# Tuning a nanobody against Autophagy-related protein 8

Target, Autophagy-related protein 8: MKSAFKSEFPFEKRKAESERIVQKFHNRIPVICERGGKSDIPDIDKRKYLVPGDLTVGQFVYVIRKRIKLPAEKAIFIFVNDTLPPTAALMSSIYQHHKDKDGFLYVSYSSENTFGGAGPLLEK

Starting nanobody: QLQLVESGGGLVQAGGSMRLSCAASGTISGRLMGWHRQAPGKQRELVAKIFKSETNYDDSVKGRFTISRDNTKNTVYLQMNSLKVEDTAVYYCAAIDLEGDLQWYWGQGTQVTVSS

The predicted pose of the binder on its target:
């Protein structure tokens, strides 16, 4: 999945921004959250988040659900490095292990539980 | 703005128990609630947090402290057992509005002093 944020800004600008955030805001992680693919899930109007490291993945999913006003009956899945992270994991732990070389953590969300377009019928 | 008022602090002997309460001025349903503490000369640290039925604890208090909530009373509790002198601190009730700026809001704090 291509990141619109990565396409809009060169690496050095993105890296400078993440370093500024990390130095200025203790206990916060810089997250880029974007819709993955062309699912029927609503797009997000704010993609850059300063997330407390002590939020769990599940708590951040709740943030995304509310931001896109997703109806309660609709599923949402988030992906980090093309995988579904554990919902109980801390965002700080995900950041340490999965941050991009530019210093941002990239998160995508989708209505489907498979990254990259293949449906669940192929595996799992 | 949600207001948070802590109560229940005071002096307790080591090995004892104490329960803190945090009354909120409005609904706490859907909010991430927590307790932080600040010992003299130290930085404020997260002790426990609760979101819906999910709870998380700092390792230093695991098995001794229990966070709980009563959504009908808009109240959060911290049950502290087997207290140690190093638990001495100002304890702050805190909340994050997950639909807002993702910043902790704090109460004014309640002092817990554990004597040996």
């Amino acid at each position: 999945m291509k990141s619109a944020f990565k396409s809009e800004f060169p690496f050095e600008k993105r890296k400078a921004e993440s370093e500024r955030i990390v130095q200025k805001f203790h206990n916060r992680i810089p997250v880029i959250c974007e819709r993955g693919g062309k699912s029927d899930i609503p797009d997000i109007d704010k993609r850059k988040y300063l997330v407390p490291g002590d939020l769990t993945v599940g708590q951040f999913v709740y943030v995304i659900r509310k931001r896109i006003k997703l109806p309660a009956e609709k599923a949402i899945f988030i992906f980090v490095n093309d995988t579904l992270p554990p919902t109980a994991a801390l965002m700080s732990s995900i950041y340490q292990h999965h941050k991009d070389k530019d210093g941002f953590l990239y998160v995508s969300y989708s209505s489907e539980n498979t990254f990259g377009g293949a449906g669940p019928l192929l595996e799992k | 703005q949600l207001q948070l008022v802590e109560s229940g602090g005071g002096l307790v002997q080591a090995g004892g128990s104490m329960r803190l309460s945090c009354a909120a001025s409005g609904t706490i349903s859907g909010r991430l609630m927590g307790w932080h503490r600040q010992a003299p000369g130290k930085q404020r640290e997260l002790v426990a947090k609760i979101f819906k039925s999910e709870t998380n604890y700092d390792d230093s208090v695991k098995g001794r402290f229990t966070i709980s909530r009563d959504n009908t009373k808009n109240t959060v509790y911290l049950q502290m057992n087997s207290l140690k002198v190093e638990d001495t601190a100002v304890y702050y009730c805190a909340a994050i509005d997950l639909e807002g700026d993702l910043q902790w809001y704090w109460g004014q704090g309640t002092q817990v002093t554990v004597s040996s």

The target's site combines helix residues (Gln59, Tyr62, Val63, Lys66, Arg67), strand residues (Arg28 and Tyr49 through Pro52) and loop residues (Lys46, Asp54, Leu55, Thr56, Leu90). Numbering is sequential along each chain and follows no antibody scheme.

At the start, the nanobody's CDR3 loop lays Leu98, Glu99 and Leu102 against the helix. Its Leu32 and Phe51 meet target Gln59, while its Leu46 and Lys49 reach target Asp54. All structures and binding outcomes here come from computation, not measurement.

## S29I

Q: What happens when Ser29 in CDR1 becomes a hydrophobic isoleucine?

A: The mutant is predicted to bind better and becomes the current lead. Neither residue makes lasting contact with the target, so the effect is probably indirect. Nanobody Leu98 gains contact with target Gln59, and nanobody Glu99 with Tyr62. Meanwhile, the nanobody's Leu32 and Leu46 let go of target Leu55 and Asp54, respectively.

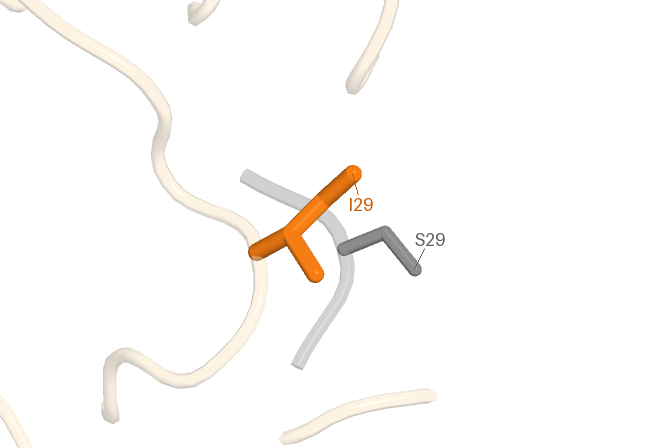
S29I, with the old side chain gray and the new one orange; target residues, blue in other close-ups, are too distant to draw. Here and below, any dashes link polar atoms that lie close in one sampled model; the text counts only contacts that most of the models share.

## L98T and L102D

Q: How do threonine and aspartate fare in place of two CDR3 leucines?

A: Predicted affinity is far lower. In the current lead, Leu98 nestles among target Leu55, Gln59, Tyr62 and Val63. Leu102 rests on target Pro52 and Val63, and its backbone hydrogen-bonds to Arg28. The mutant has no reliable placement, plausibly because burying polar groups here is costly, though neither substitution is tested alone.

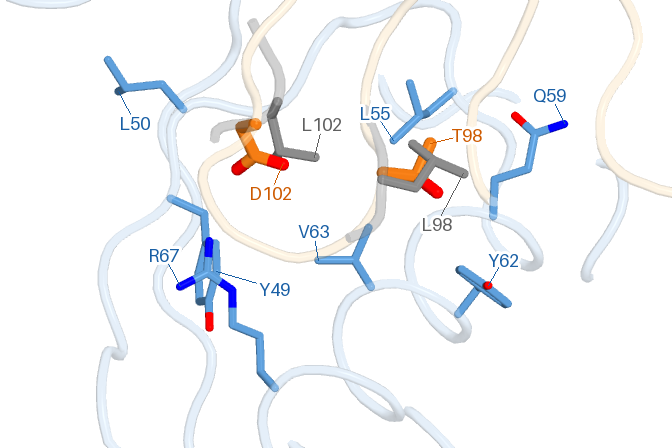
L98T and L102D overlaid on the earlier pose, with target residues including Leu55, Tyr62 and Val63.

## G30N

Q: Does it matter if Gly30 in CDR1 becomes asparagine?

A: Predicted affinity is about the same, and the current lead stays. Glycine only grazes target Tyr62, whereas asparagine hydrogen-bonds to it. However, nanobody Leu98 and Glu99 stop packing against target Gln59 and Tyr62, which may cancel the gain.

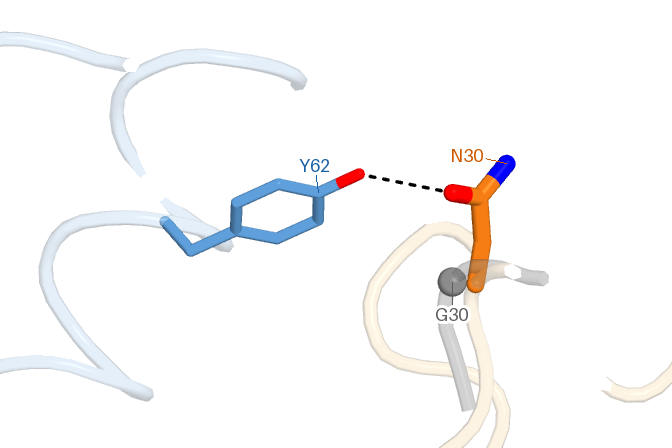
G30N beside target Tyr62.

## K49M and Q103E

Q: What if Lys49 in CDR2 becomes methionine and Gln103 in CDR3 becomes glutamate?

A: The pair underperforms badly in silico. Lys49 donates a hydrogen bond to the backbone of target Asp54, which methionine's side chain cannot do, while Gln103 merely brushes target Arg28. Losing that bond is a possible cause, but with two substitutions and no dependable structure, the blame cannot be assigned.

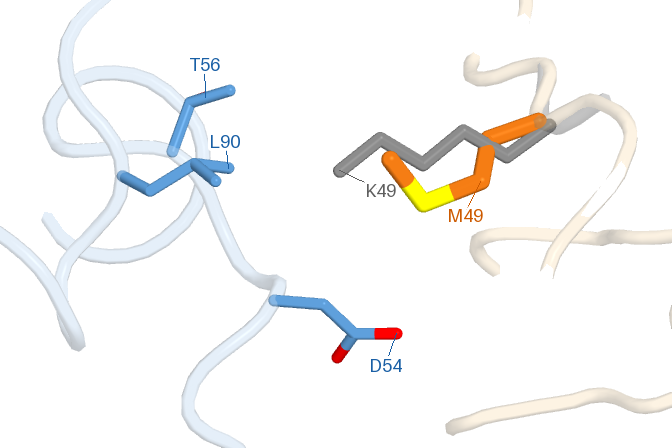
K49M overlaid on the earlier pose, near target Asp54, Thr56 and Leu90.

## L32H and L102W

Q: What is the effect of histidine at CDR1 position 32 with tryptophan at CDR3 position 102?

A: This mutant is predicted to bind much worse, and its position on the target is uncertain. Leu32 ordinarily leans on target Gln59, and Leu102 on target Pro52 and Val63. Histidine's polarity, tryptophan's bulk or both could spoil that fit.

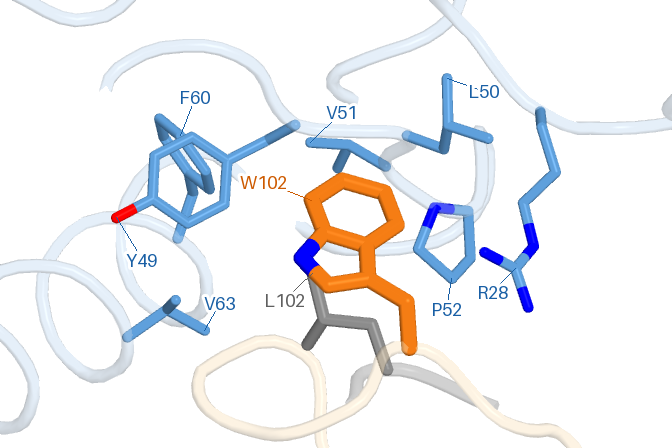
L102W overlaid on the earlier pose, with target residues including Arg28, Pro52 and Val63.

## L32T and D101K

Q: How about threonine at position 32, together with a charge reversal at Asp101 in CDR3?

A: Predicted affinity falls sharply, and no convincing complex emerges. Threonine may be too short to replace Leu32 against target Gln59. Asp101 lies at the fringe of target Arg67, where lysine would bring like charges together. Either substitution could be responsible.

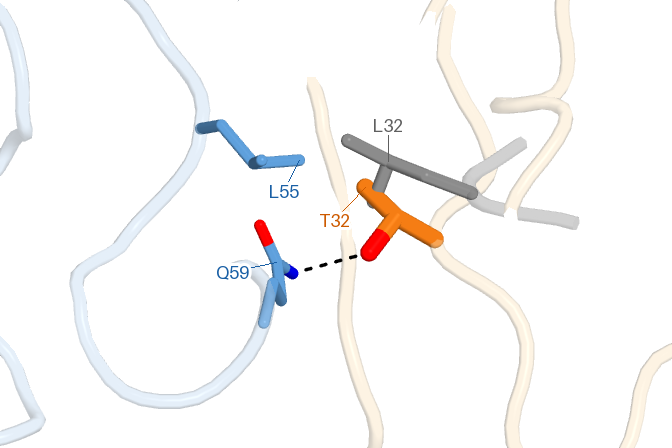
L32T near target Leu55 and Gln59.

## L102F

Q: What does phenylalanine at position 102 do on its own?

A: It is predicted to bind far worse. Leucine fits against target Pro52 and Val63 while its backbone bonds to Arg28, but the mutant finds no trustworthy arrangement. Since phenylalanine is also hydrophobic, size and shape appear to matter here.

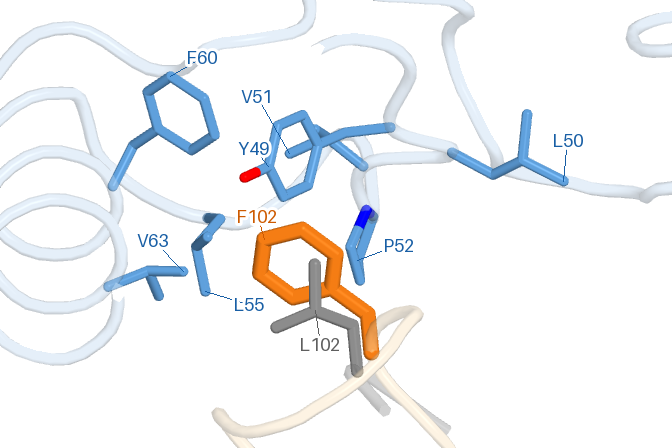
L102F among target residues including Val51, Pro52, Phe60 and Val63.

## L98I

Q: What follows from exchanging Leu98 in CDR3 for its isomer, isoleucine?

A: The mutant underperforms by a wide margin in silico. Leucine touches target Leu55, Gln59, Tyr62 and Val63. Isoleucine keeps only Tyr62 of these, adding Lys66 and a backbone hydrogen bond to Arg67.

Elsewhere, nanobody Ile96 leaves target Pro52, and Glu99 loses its hydrogen bond and packing with target Tyr62. New contacts from nanobody Gly30, Leu46 and Leu102 apparently do not compensate. Branching closer to the backbone may reseat the whole loop.

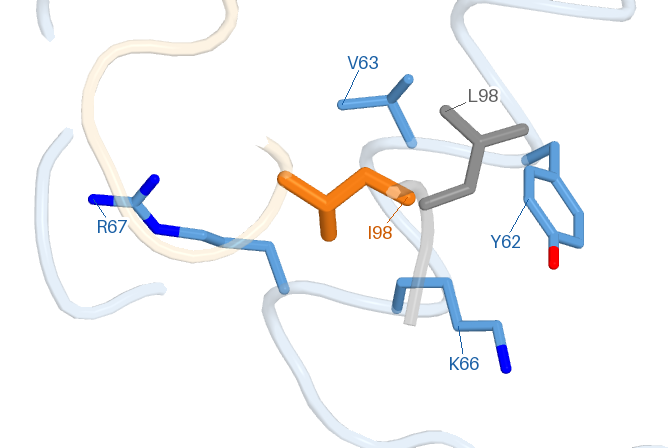
L98I with the old binder overlaid on the new pose, beside target Tyr62, Val63, Lys66 and Arg67.

## I96L

Q: And the opposite exchange, isoleucine to leucine, at CDR3 position 96?

A: Predicted affinity is lower. Both side chains sit against target Pro52, but the mutant loses the packing of nanobody Leu98 on target Gln59 and of Glu99 on target Tyr62. Isoleucine may help position the loop, although G30N loses the same contacts without a clear penalty, so they are an incomplete explanation.

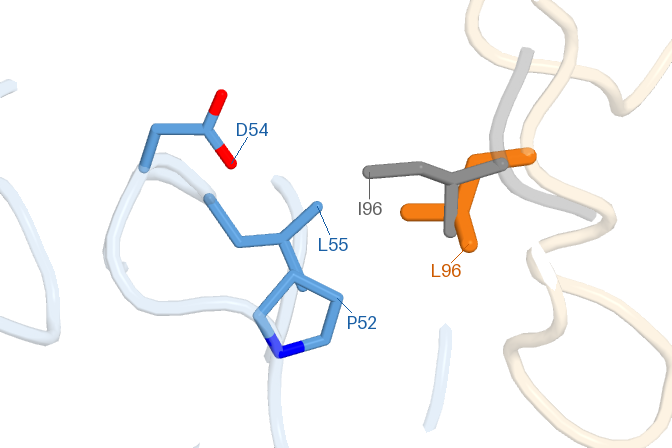
I96L near target Pro52, Asp54 and Leu55.

## Q103R

Q: How does the design respond to a positively charged arginine at CDR3 position 103?

A: Predicted binding is essentially unchanged, and the substitution is not kept. Both glutamine and arginine only skim target Arg28, suggesting that this side chain is peripheral.

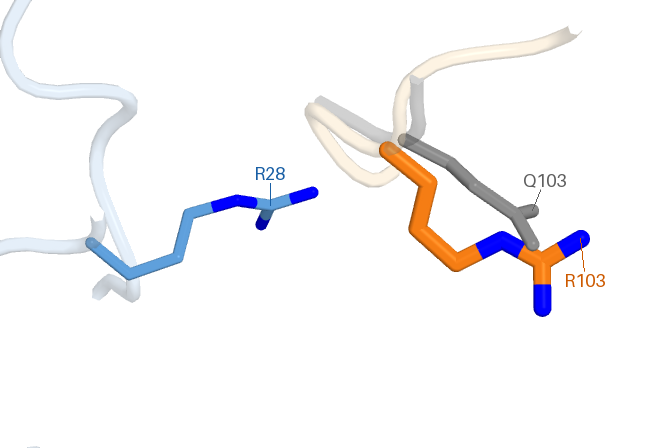
Q103R beside target Arg28.

## G100Y

Q: What if Gly100 in CDR3 becomes tyrosine?

A: The mutant is predicted to bind much worse and cannot be placed with confidence. Glycine's backbone hydrogen-bonds to target Arg67. A large side chain may crowd that approach or prevent a turn that glycine allows.

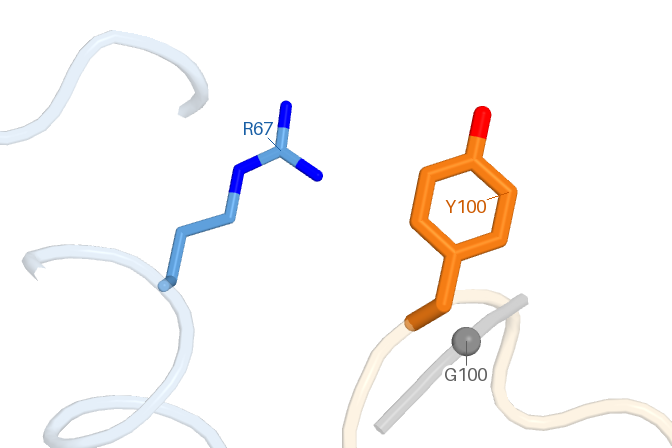
G100Y beside target Arg67.

## G100F

Q: How does phenylalanine, which lacks tyrosine's hydroxyl, do at the same position?

A: It too greatly underperforms the current lead in silico. No credible complex replaces the one in which Gly100 bonds to target Arg67. The shared problem is therefore likely to be ring bulk or lost backbone freedom.

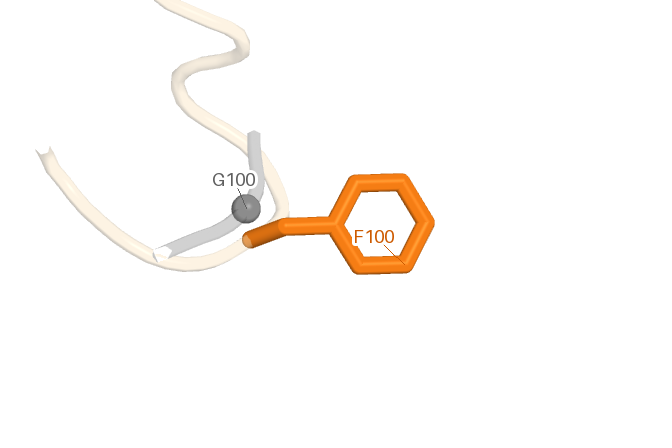
G100F, with no target residue near enough to draw.

## F51M and W104S

Q: What comes of replacing two aromatics, Phe51 in CDR2 with methionine and Trp104 in CDR3 with serine?

A: Predicted affinity is higher, and this mutant becomes the current lead. Tryptophan makes only glancing contact with target Arg28, Pro52 and Asp54, whereas the small, polar serine hydrogen-bonds to Arg28. Methionine retains phenylalanine's contacts with target Gln59 and Tyr62.

Nanobody Lys49 also gains a hydrogen bond to target Gln59, while Leu98 withdraws from target Leu55 and Gln59, and Glu99 stops packing against target Tyr62. This comparison alone cannot say which substitution helps.

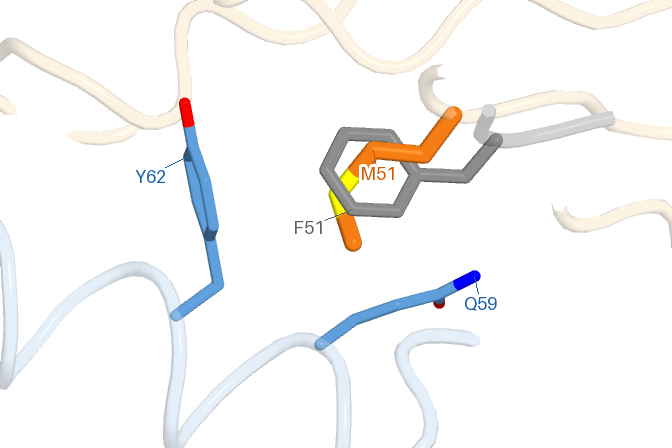
F51M beside target Gln59 and Tyr62.

## L32F and L102Y

Q: In this new background, what happens with phenylalanine at position 32 and tyrosine at 102?

A: The mutant is predicted to bind far worse, with no well-defined binding mode. In the current lead, Leu32 meets target Gln59, and Leu102 fits against target Val51, Pro52 and Val63. The result agrees with the other rings tried at 102, though Phe32 may contribute.

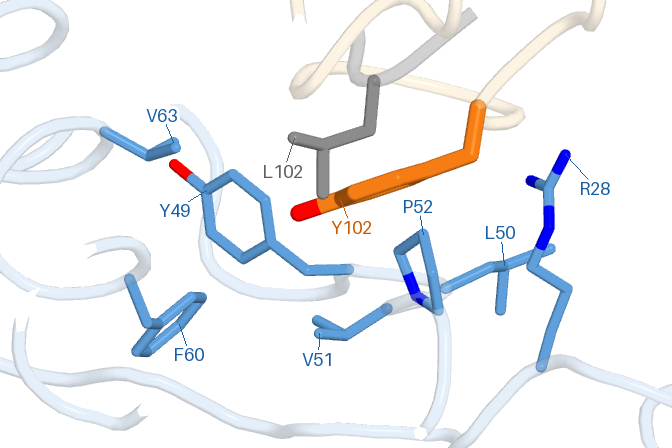
L102Y among target residues including Arg28, Val51, Pro52 and Val63.

## I96R

Q: How does arginine fare in place of Ile96 in CDR3?

A: Predicted affinity is much lower, and the mutant's placement is unreliable. Isoleucine offers target Pro52 a compact nonpolar surface that a long, charged side chain probably cannot match. Together with I96L, this suggests a preference for isoleucine's particular shape.

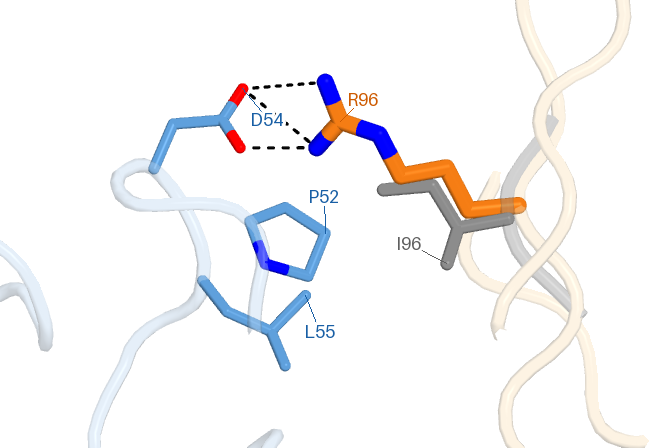
I96R near target Pro52, Asp54 and Leu55.

## M51F

Q: What if CDR2 position 51 returns to phenylalanine while Ser104 stays?

A: The mutant outperforms the current lead in silico and replaces it. Methionine touches target Gln59 and Tyr62, while phenylalanine touches only Tyr62, and nanobody Lys49 loses its bond to Gln59. In exchange, Leu98 regains target Leu55 and Gln59, and Glu99 again lies against target Tyr62.

This design differs from the S29I mutant only by W104S, so the serine appears to account for the earlier paired gain.

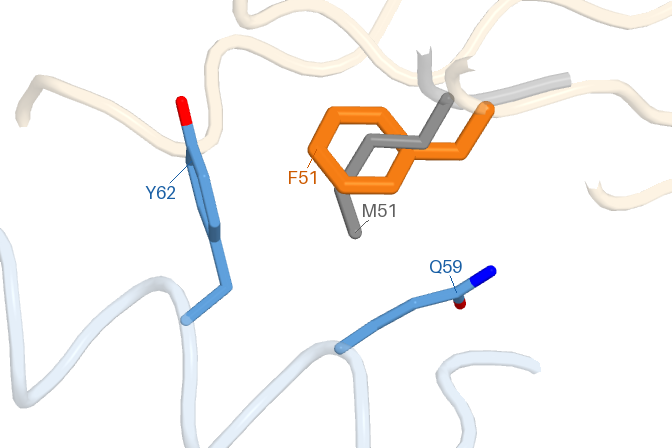
M51F beside target Gln59 and Tyr62.

## E54Q

Q: What does neutralizing the nanobody's Glu54, in CDR2, do?

A: The mutant performs about equally in silico and is not adopted. Glutamate lightly touches target Thr56 and Gln59, and glutamine only Gln59. Nanobody Leu32 and Leu98 both lose contact with Gln59, at no evident cost.

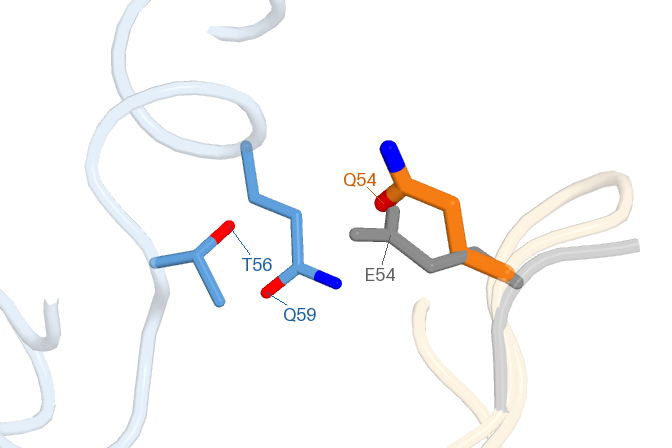
E54Q near target Thr56 and Gln59.

## The resulting design

The best design overall carries S29I and W104S, and is predicted to bind far better than the starting nanobody.

Final sequence: QLQLVESGGGLVQAGGSMRLSCAASGTIIGRLMGWHRQAPGKQRELVAKIFKSETNYDDSVKGRFTISRDNTKNTVYLQMNSLKVEDTAVYYCAAIDLEGDLQSYWGQGTQVTVSS

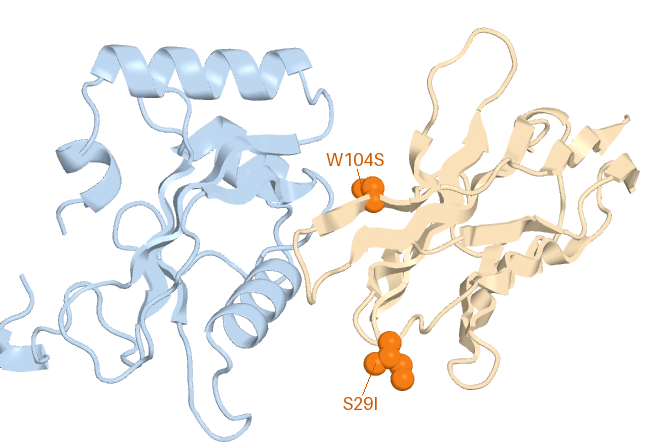
The final complex, with the target pale blue, the nanobody pale orange and side chains that differ from the start as orange spheres.

## What this target wants

The predictions favor a CDR3 with precisely shaped aliphatic side chains: Ile96 on target Pro52, Leu98 among target Leu55, Gln59, Tyr62 and Val63, and Leu102 against target Val51, Pro52 and Val63. Around this core, the nanobody's Phe51, Lys52 and Glu99 surround target Tyr62, and its Leu32 meets Gln59.

The favored designs also carry polar anchors. Nanobody Ser104 and the Leu102 backbone hydrogen-bond to target Arg28, Glu99 to target Tyr62, and Lys49 to the backbone of target Asp54. Serine is preferred over tryptophan at 104, and isoleucine over serine at 29, away from the interface.

The predictions argue against aromatic rings at 100 or 102, arginine at 96, and even leucine–isoleucine swaps at 96 or 98. Replacing Leu32 or Lys49, or making 98 and 102 polar, also looks risky, although that evidence comes only from paired substitutions.